User: The target is chemotaxis protein CheX, with this sequence: MAANINVEYINPILKATVTVVRDACRLDVAIGKPSLATASFTDDEFLILMGITGEMKGQAIIDFPIEGGKEIASAMCMMPIESLDELAQSAICELCNMILGNSATLYSVAGRAIDITPPTICTGNVVFNANYAANIKIPILKDGARLFDINIAIKGDD

The starting minibinder is: EPYISLEEVLEYAEELREEYGDNAEVTVEEEDGDYYIEVEINLDNGEEVSLYFLFDEENGIIVIVKIITDPDGDIYVYIKIVPLQ

The predicted pose of the binder on its target:
Amino acid sequence: MAANINVEYINPILKATVTVVRDACRLDVAIGKPSLATASFTDDEFLILMGITGEMKGQAIIDFPIEGGKEIASAMCMMPIESLDELAQSAICELCNMILGNSATLYSVAGRAIDITPPTICTGNVVFNANYAANIKIPILKDGARLFDINIAIKGDD
Amino acid sequence: EPYISLEEVLEYAEELREEYGDNAEVTVEEEDGDYYIEVEINLDNGEEVSLYFLFDEENGIIVIVKIITDPDGDIYVYIKIVPLQ
């Protein structure tokens, strides 16, 4: 008998994302249509990996297409950023640290023993181990256009 | 789509229509050759609920994503995983 996985509480990660992007980048964003996440990413995308531990186990991968990454970096730096160079990458990583901190606070307030590990920059082609119970892609949209995606992989019971 | 037919998805959508009744809008959508079901419910208190039924045949599961939007714009997202049949 396959184990049924109960409702997982990922709201703090998404709420933190929307809040931080609004506050740090002055961009209003919405949650787009969720879909099943792919197991691989191309080297034309900038990836931030964060682990999820505690009552919920898994990982979050924030995937920035080139144009979304430039828009985020430009907003963070308050000046035009024309490429995903070292400055842009540092700004994006700082955004992800803010999301991590905000998420941790929201989980703590909710009384959930869930922690998110510090972000790690990933470059090149990335392939996930497909052995998670669920792997979901949630786009973050600005004006209906994809700004970046949050990919959440949830490990099943036991 | 190679592992679950449109006919099977439509049958599941009909079961959802019976389950949620007339208060819900149930649609079958296609993206990149994959079918999914969206259920939209508008509550009397101004909350908007969207459910997405994502069919993961490779793992033999349905991933159900529930998104609740408050009248104030706050968003709550929940994930439930159930076996296919």

Model: Every structure and binding effect discussed here is a computational prediction, not a measurement.

User: What does p.Asp74Tyr + p.Ile79Tyr do to the binder?

Model: Predicted binding is sharply reduced. On binder strand 5, Asp74 only grazes target Lys15, while Ile79 rests against target Ile10 and Ile136. A bulky, polar-tipped tyrosine may not fit that hydrophobic site, but the variant has no reliable pose, and neither mutation is isolated. The starting design stays as the baseline.

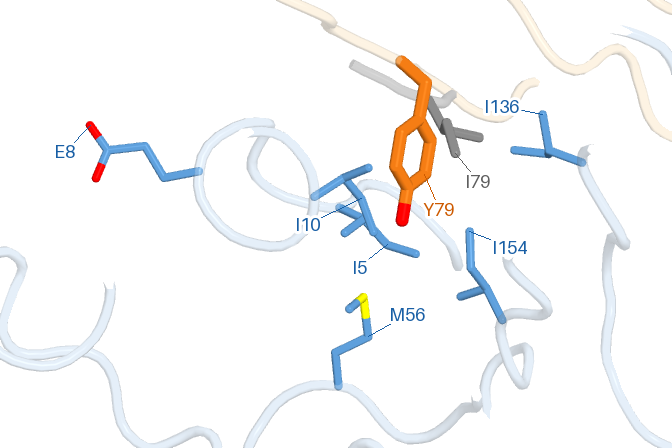
Binder p.Ile79Tyr is shown near target Ile10 and Ile136, with the old side chain gray, the new one orange and target residues blue. In every panel, a dashed line is a polar contact in that particular model; the description keeps to bonds found in a majority of the models.

User: How about p.Phe55Glu + p.Tyr78Met?

Model: Predicted binding is essentially unchanged, so the baseline stays. Binder position 55, on strand 3, skims target Leu36 with either side chain. On strand 5, Met78 gives up the tyrosine's contact with target Val7. Elsewhere, binder Ile67 leaves target Pro34, while binder Gly73 and Ile75 pick up target Arg22 and Val18, respectively. These gains and losses may cancel.

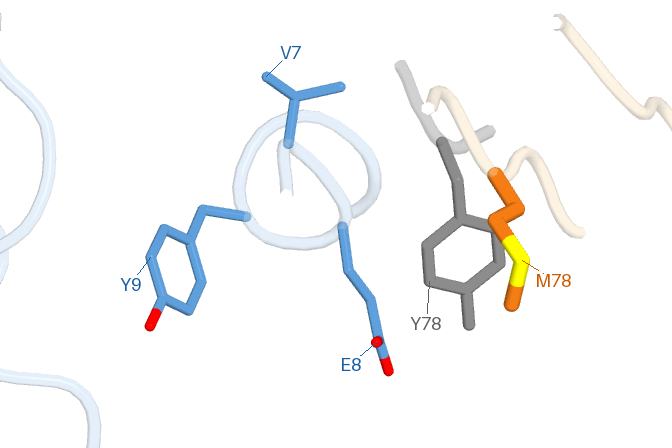
Binder p.Tyr78Met is shown beside target Val7, Glu8 and Tyr9.

User: And p.Tyr36Glu + p.Asp56Met?

Model: This variant scores far below the baseline. Binder Tyr36, on strand 2, originally lies against target Lys33, and Asp56, on strand 3, against target Leu36. Glutamate near lysine and methionine near leucine sound compatible, yet no dependable bound arrangement emerges to show what either does.

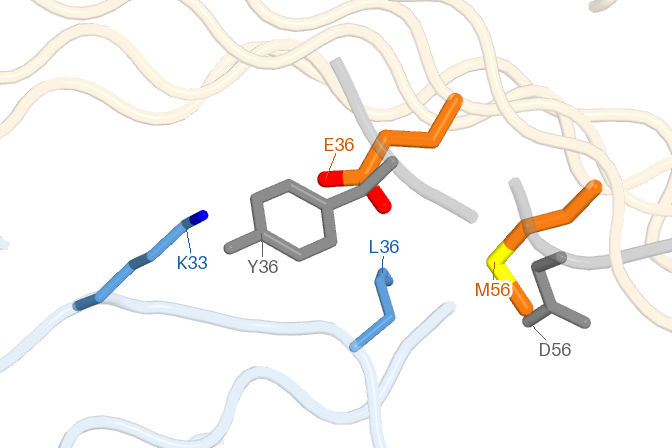
Binder p.Tyr36Glu + p.Asp56Met appears with target Lys33 and Leu36.

User: What happens with p.Tyr52Asp + p.Pro83Leu?

Model: Predicted affinity decreases. Binder Tyr52, on strand 3, covers target Lys33 and Pro34, whereas Pro83, on strand 5, has no lasting partner. Replacing a broad ring with a small charged group plausibly removes useful packing, although the variant's placement is uncertain.

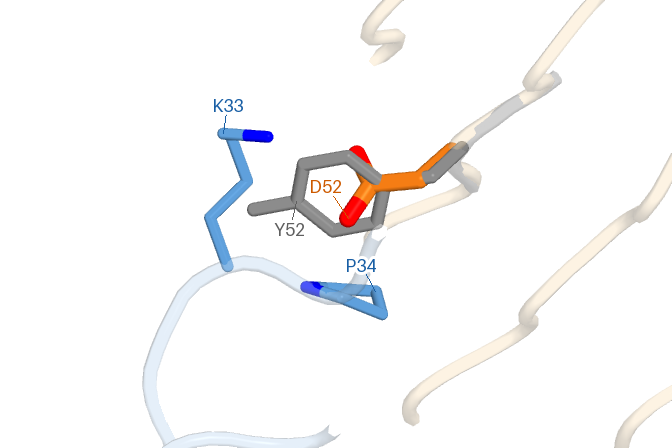
Binder p.Tyr52Asp is overlaid on the baseline pose near target Lys33 and Pro34.

User: What about p.Glu31Gln + p.Asp56Ile?

Model: The pair is predicted to be damaging. Binder Glu31, on strand 1, forms a salt bridge with target Lys33 that neutral glutamine cannot keep. Isoleucine puts a branched hydrocarbon where binder Asp56 meets target Leu36. Either could matter, and there is no trustworthy pose to settle it.

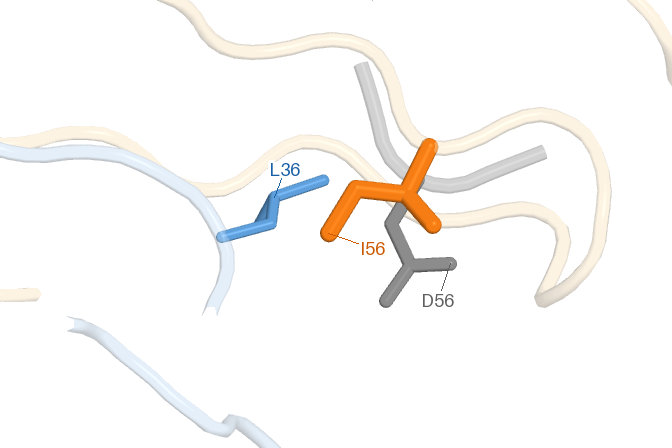
Binder p.Asp56Ile is superimposed on the baseline pose beside target Leu36.

User: How does p.Asp34His + p.Ile75Pro fare?

Model: It outperforms the starting design in silico and becomes the baseline. On strand 5, binder Pro75 keeps the isoleucine's contact with target Ile31 and adds Val18 on the target helix. Its compact, nonpolar ring may suit that patch. Position 34, on strand 2, makes no consistent contact before or after, so proline is the likelier contributor, though it is not tested alone. Binder Pro83 also reaches target Ala3, while binder Tyr78 and Ile81 release target Val7 and Ile5.

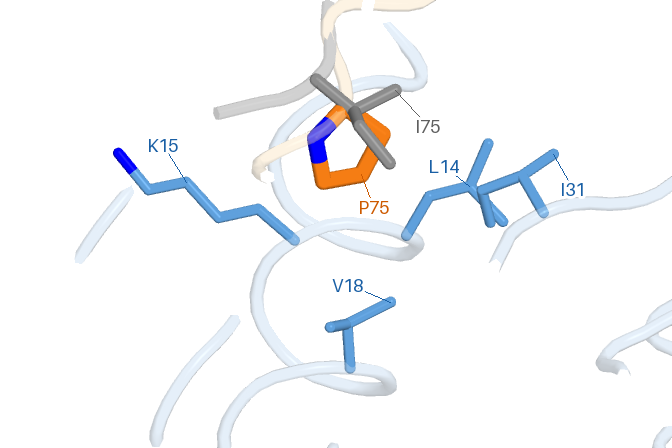
Binder p.Ile75Pro is shown among target Leu14, Lys15, Val18 and Ile31.

User: On that baseline, what does p.Asp56Glu + p.Val63Phe do?

Model: Predicted affinity decreases steeply. Binder Val63, on strand 4, sits against target Ile136, and binder Asp56 against target Leu36. Both replacements are larger, so crowding is a reasonable guess, but the variant cannot be placed reliably.

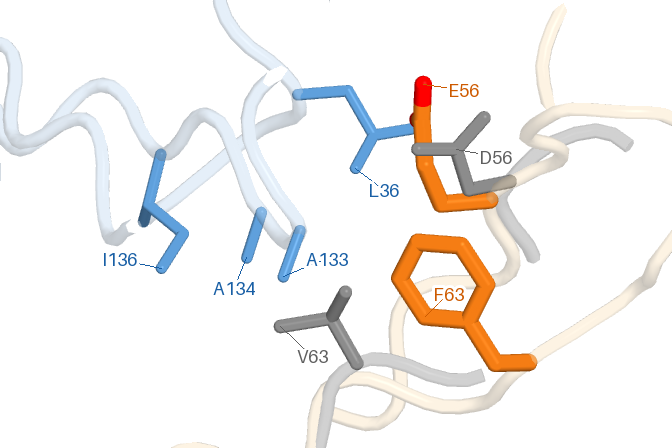
Binder p.Asp56Glu + p.Val63Phe is overlaid on the baseline pose near target Leu36 and Ile136.

User: And p.Asp56Tyr + p.Ile67Val?

Model: This scores far below the baseline. Binder Tyr56 still meets target Leu36, while shortening residue 67, on strand 4, switches its partner from target Pro34 to Ile31. Binder Ile81 trades target Ala134 for Ile5, and binder Pro83 loses target Ala3. The mutations may disturb how the sheet sits beyond their own sites.

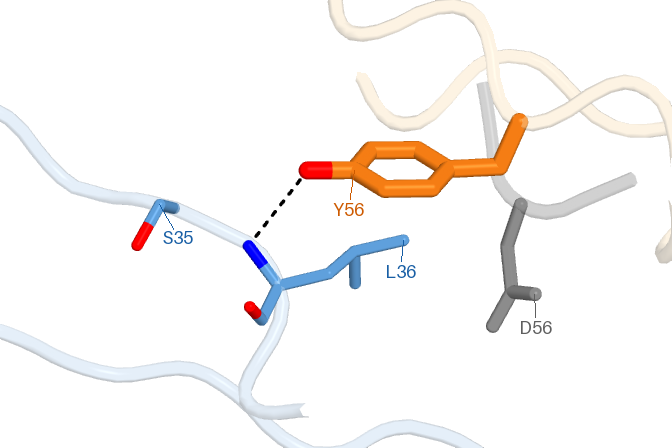
Binder p.Asp56Tyr appears beside target Ser35 and Leu36.

User: What is predicted for p.Asp56Met + p.Val63Phe?

Model: Predicted binding is greatly reduced. The baseline's contacts, binder Asp56 with target Leu36 and binder Val63 with target Ile136, give way to an uncertain pose. Phe63 fares poorly alongside either a charged or a nonpolar residue 56, which could reflect its bulk, the loss of aspartate, or both.

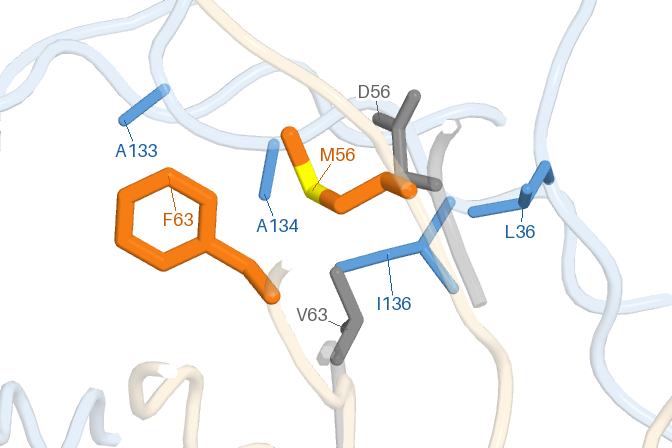
Binder p.Asp56Met + p.Val63Phe is laid over the baseline pose near target Leu36, Ala134 and Ile136.

User: How about p.Ile67Val + p.Lys80His?

Model: It underperforms in silico. Binder Val67 again contacts target Ile31 instead of Pro34. On strand 5, His80 loses the lysine's faint contact with target Ile5 and Asn6. Both Val67 variants fall behind, hinting that isoleucine's reach to Pro34 is useful, though each carries another mutation.

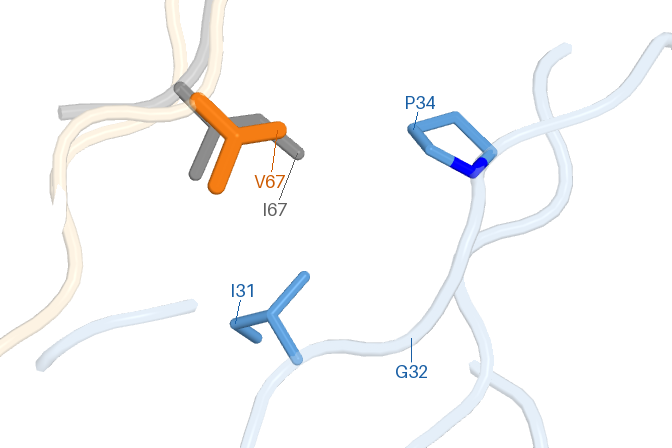
Binder p.Ile67Val is shown with target Ile31, Gly32 and Pro34.

User: What comes of p.Tyr52Ser + p.Lys80Arg?

Model: The combination is predicted to be severely damaging. Binder Ser52 retains target Pro34 but loses Lys33, and binder Pro83 leaves target Ala3. New contacts, binder Arg80 with target Asn4 and binder Leu54 with target Pro34, do not compensate. As with aspartate, a small residue at 52 may be a poor substitute for the aromatic surface.

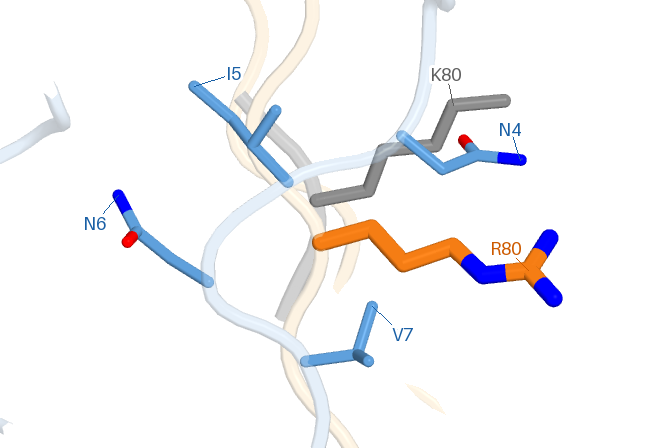
Binder p.Lys80Arg appears alongside target Asn4, Ile5, Asn6 and Val7.

User: And p.Asp74Asn + p.Tyr76Asp?

Model: Predicted binding is improved, and both strand 5 mutations join the baseline. Binder Tyr76 leans on target Asn11 and hydrogen-bonds to it through the backbone. Asp76 also bonds to Asn11 and adds a salt bridge with target Lys15. Binder Asn74 exchanges a salt bridge with target Arg22 for a hydrogen bond, and the backbone of binder Gly73 now bonds to that arginine too. This polar network along the helix may outweigh binder Val77 losing target Ile10.

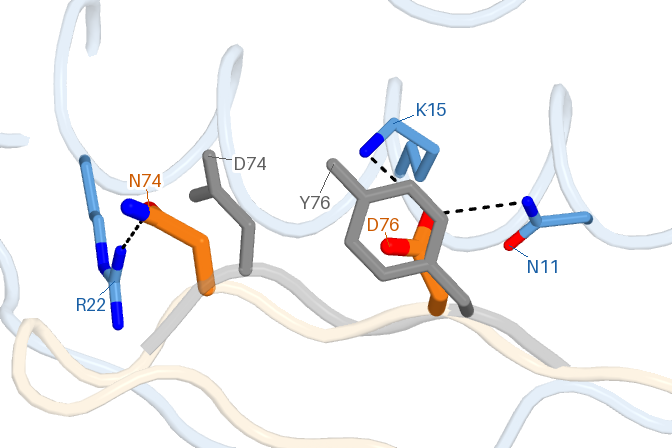
Binder p.Asp74Asn + p.Tyr76Asp is shown with target Asn11, Lys15 and Arg22.

User: What does p.Glu29Tyr + p.Leu54Ile do?

Model: Predicted affinity increases, making this variant the baseline. On strand 3, binder Ile54 keeps the leucine's contacts with target Ser35 and Leu36 and adds Pro34, perhaps because branching nearer the backbone fits this loop. Tyr29, on strand 1, merely brushes target Lys33, where the glutamate has no stable contact. Binder Glu31 and Tyr36 both release Lys33, and Tyr36 instead lies against target Ser35 and hydrogen-bonds to the Leu36 backbone. Neither mutation can be credited alone.

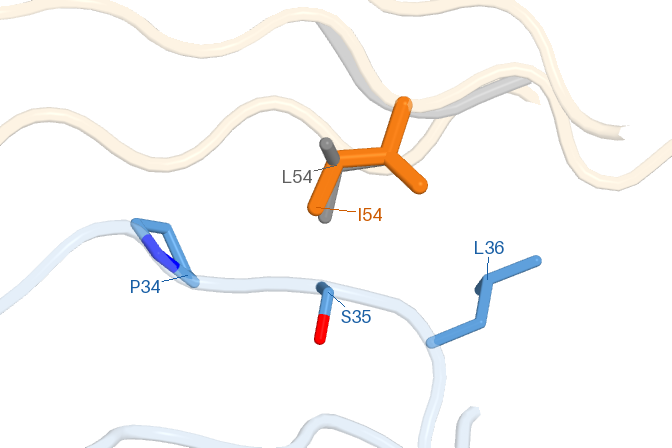
Binder p.Leu54Ile is shown beside target Pro34, Ser35 and Leu36.

User: How does p.Asp56Asn + p.Ile81Val compare?

Model: It scores below the baseline. Binder Asn56 preserves the contact with target Leu36 but lacks the charge. On strand 5, Val81 holds target Ile5 but loses the isoleucine's contact with Ala134. Either the shorter reach or the neutralized side chain could be responsible.

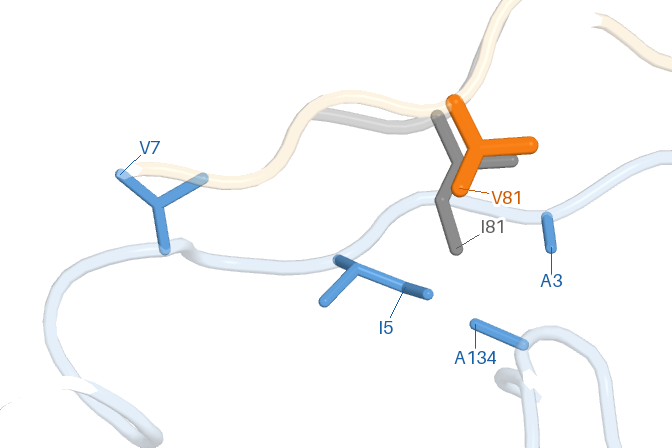
Binder p.Ile81Val appears among target Ala3, Ile5, Val7 and Ala134.

User: What about p.Val9Thr + p.Lys80Leu?

Model: The pair is predicted to be tolerated, with no clear gain, and is not carried forward. Binder position 9, in helix 1, has no regular target partner either way. Leu80, like the lysine, only skirts the target around Asn4 and Ile5. Binder Pro2 and Tyr3 meet target Leu36 as binder His34 leaves it, and binder Tyr29 settles against target Lys33, with little net effect.

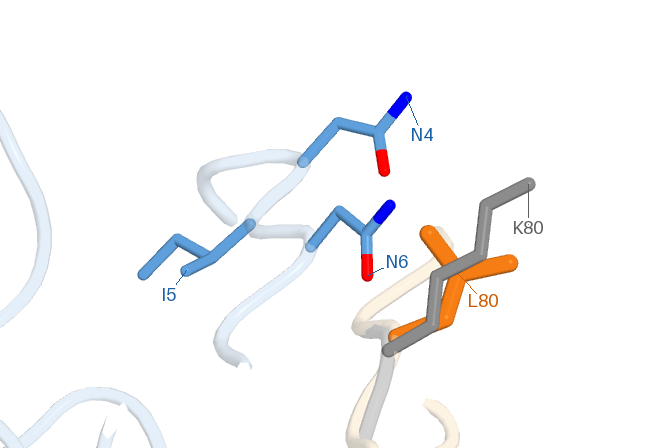
Binder p.Lys80Leu is shown near target Asn4, Ile5 and Asn6.

User: And p.Asp56Tyr + p.Gly73Trp?

Model: Predicted binding is strongly reduced. Binder Tyr56 reaches target Ala134 as well as Leu36, but Trp73, on strand 5, loses the glycine's backbone bond to target Arg22. The binder shifts: its Ile54, Val63 and Val65 lose target Ser35, Ile136 and Pro34, respectively, while its Thr69 finds target Ile31. Accommodating the large rings may pull the sheet out of position.

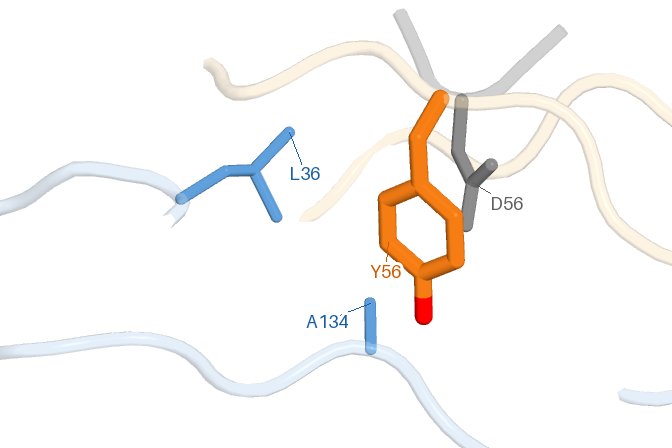
Binder p.Asp56Tyr is shown near target Leu36 and Ala134, with the baseline binder laid onto the new pose.

User: What happens with p.Tyr36Met + p.Asn74Ser?

Model: The variant underperforms in silico. Binder Met36 only grazes target Pro34, giving up the tyrosine's packing on Ser35 and its bond to the Leu36 backbone. Binder Ser74 loses the bond to target Arg22 and just brushes Lys15. Methionine has no hydroxyl and serine is shorter than asparagine, which may explain these losses. A new contact between binder Tyr78 and target Tyr9 does not offset them.

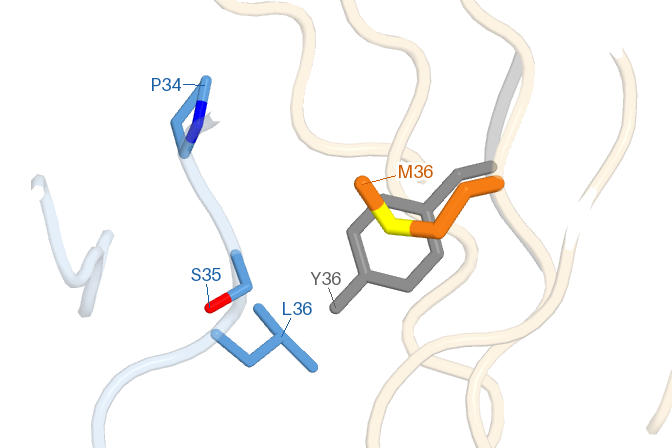
Binder p.Tyr36Met appears with target Pro34, Ser35 and Leu36.

User: How does p.Phe55Trp + p.Pro75Met fare?

Model: Predicted affinity decreases. Binder residue 55 still hardly reaches target Leu36. Met75 keeps target Ile31 but loses Val18, and its backbone bonds to target Asn11 in place of binder Val77's. Binder Asp76 also loses its salt bridge with target Lys15. Removing proline's rigid ring may unsettle strand 5, despite new contacts from binder Tyr29, Val63 and Val65.

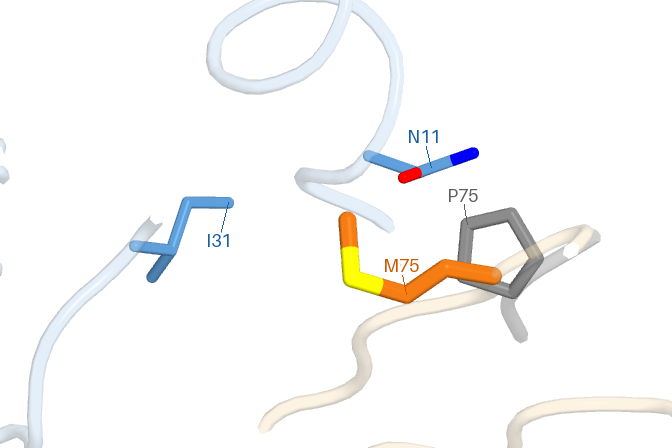
Binder p.Pro75Met is shown near target Asn11 and Ile31, with the baseline binder superimposed on the new pose.

User: Which design is best overall?

Model: It carries p.Glu29Tyr + p.Asp34His + p.Leu54Ile + p.Asp74Asn + p.Ile75Pro + p.Tyr76Asp, scores far above the start, and has a confidently predicted interface. Its sequence is: EPYISLEEVLEYAEELREEYGDNAEVTVYEEDGHYYIEVEINLDNGEEVSLYFIFDEENGIIVIVKIITDPDGNPDVYIKIVPLQ

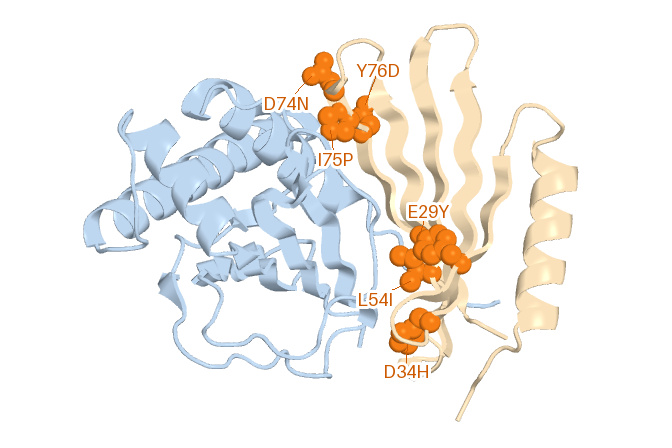
The whole final complex shows the target in pale blue and the binder in pale orange, with side chains that differ from the start as orange spheres.

User: What does this target want from a binder?

Model: The predictions favor a sheet that combines compact hydrophobic packing with well-placed polar groups, though paired mutations make each residue's role an inference. Along the target helix, they favor binder Gly73 and Asn74 hydrogen-bonding to Arg22, Pro75 against Val18 and nearby Ile31, and an acidic Asp76 facing Asn11 and Lys15. Aliphatic binder Val77, Ile79 and Ile81 continue that strand across target Leu14, Ile10, Ile136, Ile5 and Ala134, with backbone bonds to target Asn11 and Val7.

At the target loop from Lys33 to Leu36, they favor binder tyrosines at 36 and 52 and branched Ile54, Val65 and Ile67. Binder Glu38 pairs with target Lys33, binder His34 meets target Leu36, and binder Val63 covers target Ile136.

They also favor keeping binder Asp56, since every variant replacing it scores lower, although its contacts do not explain why. The changes to avoid, on this evidence, are large aromatic rings at binder positions 63, 73 and 79, smaller side chains at 52, 67 and 81, and loss of Tyr36 or Pro75.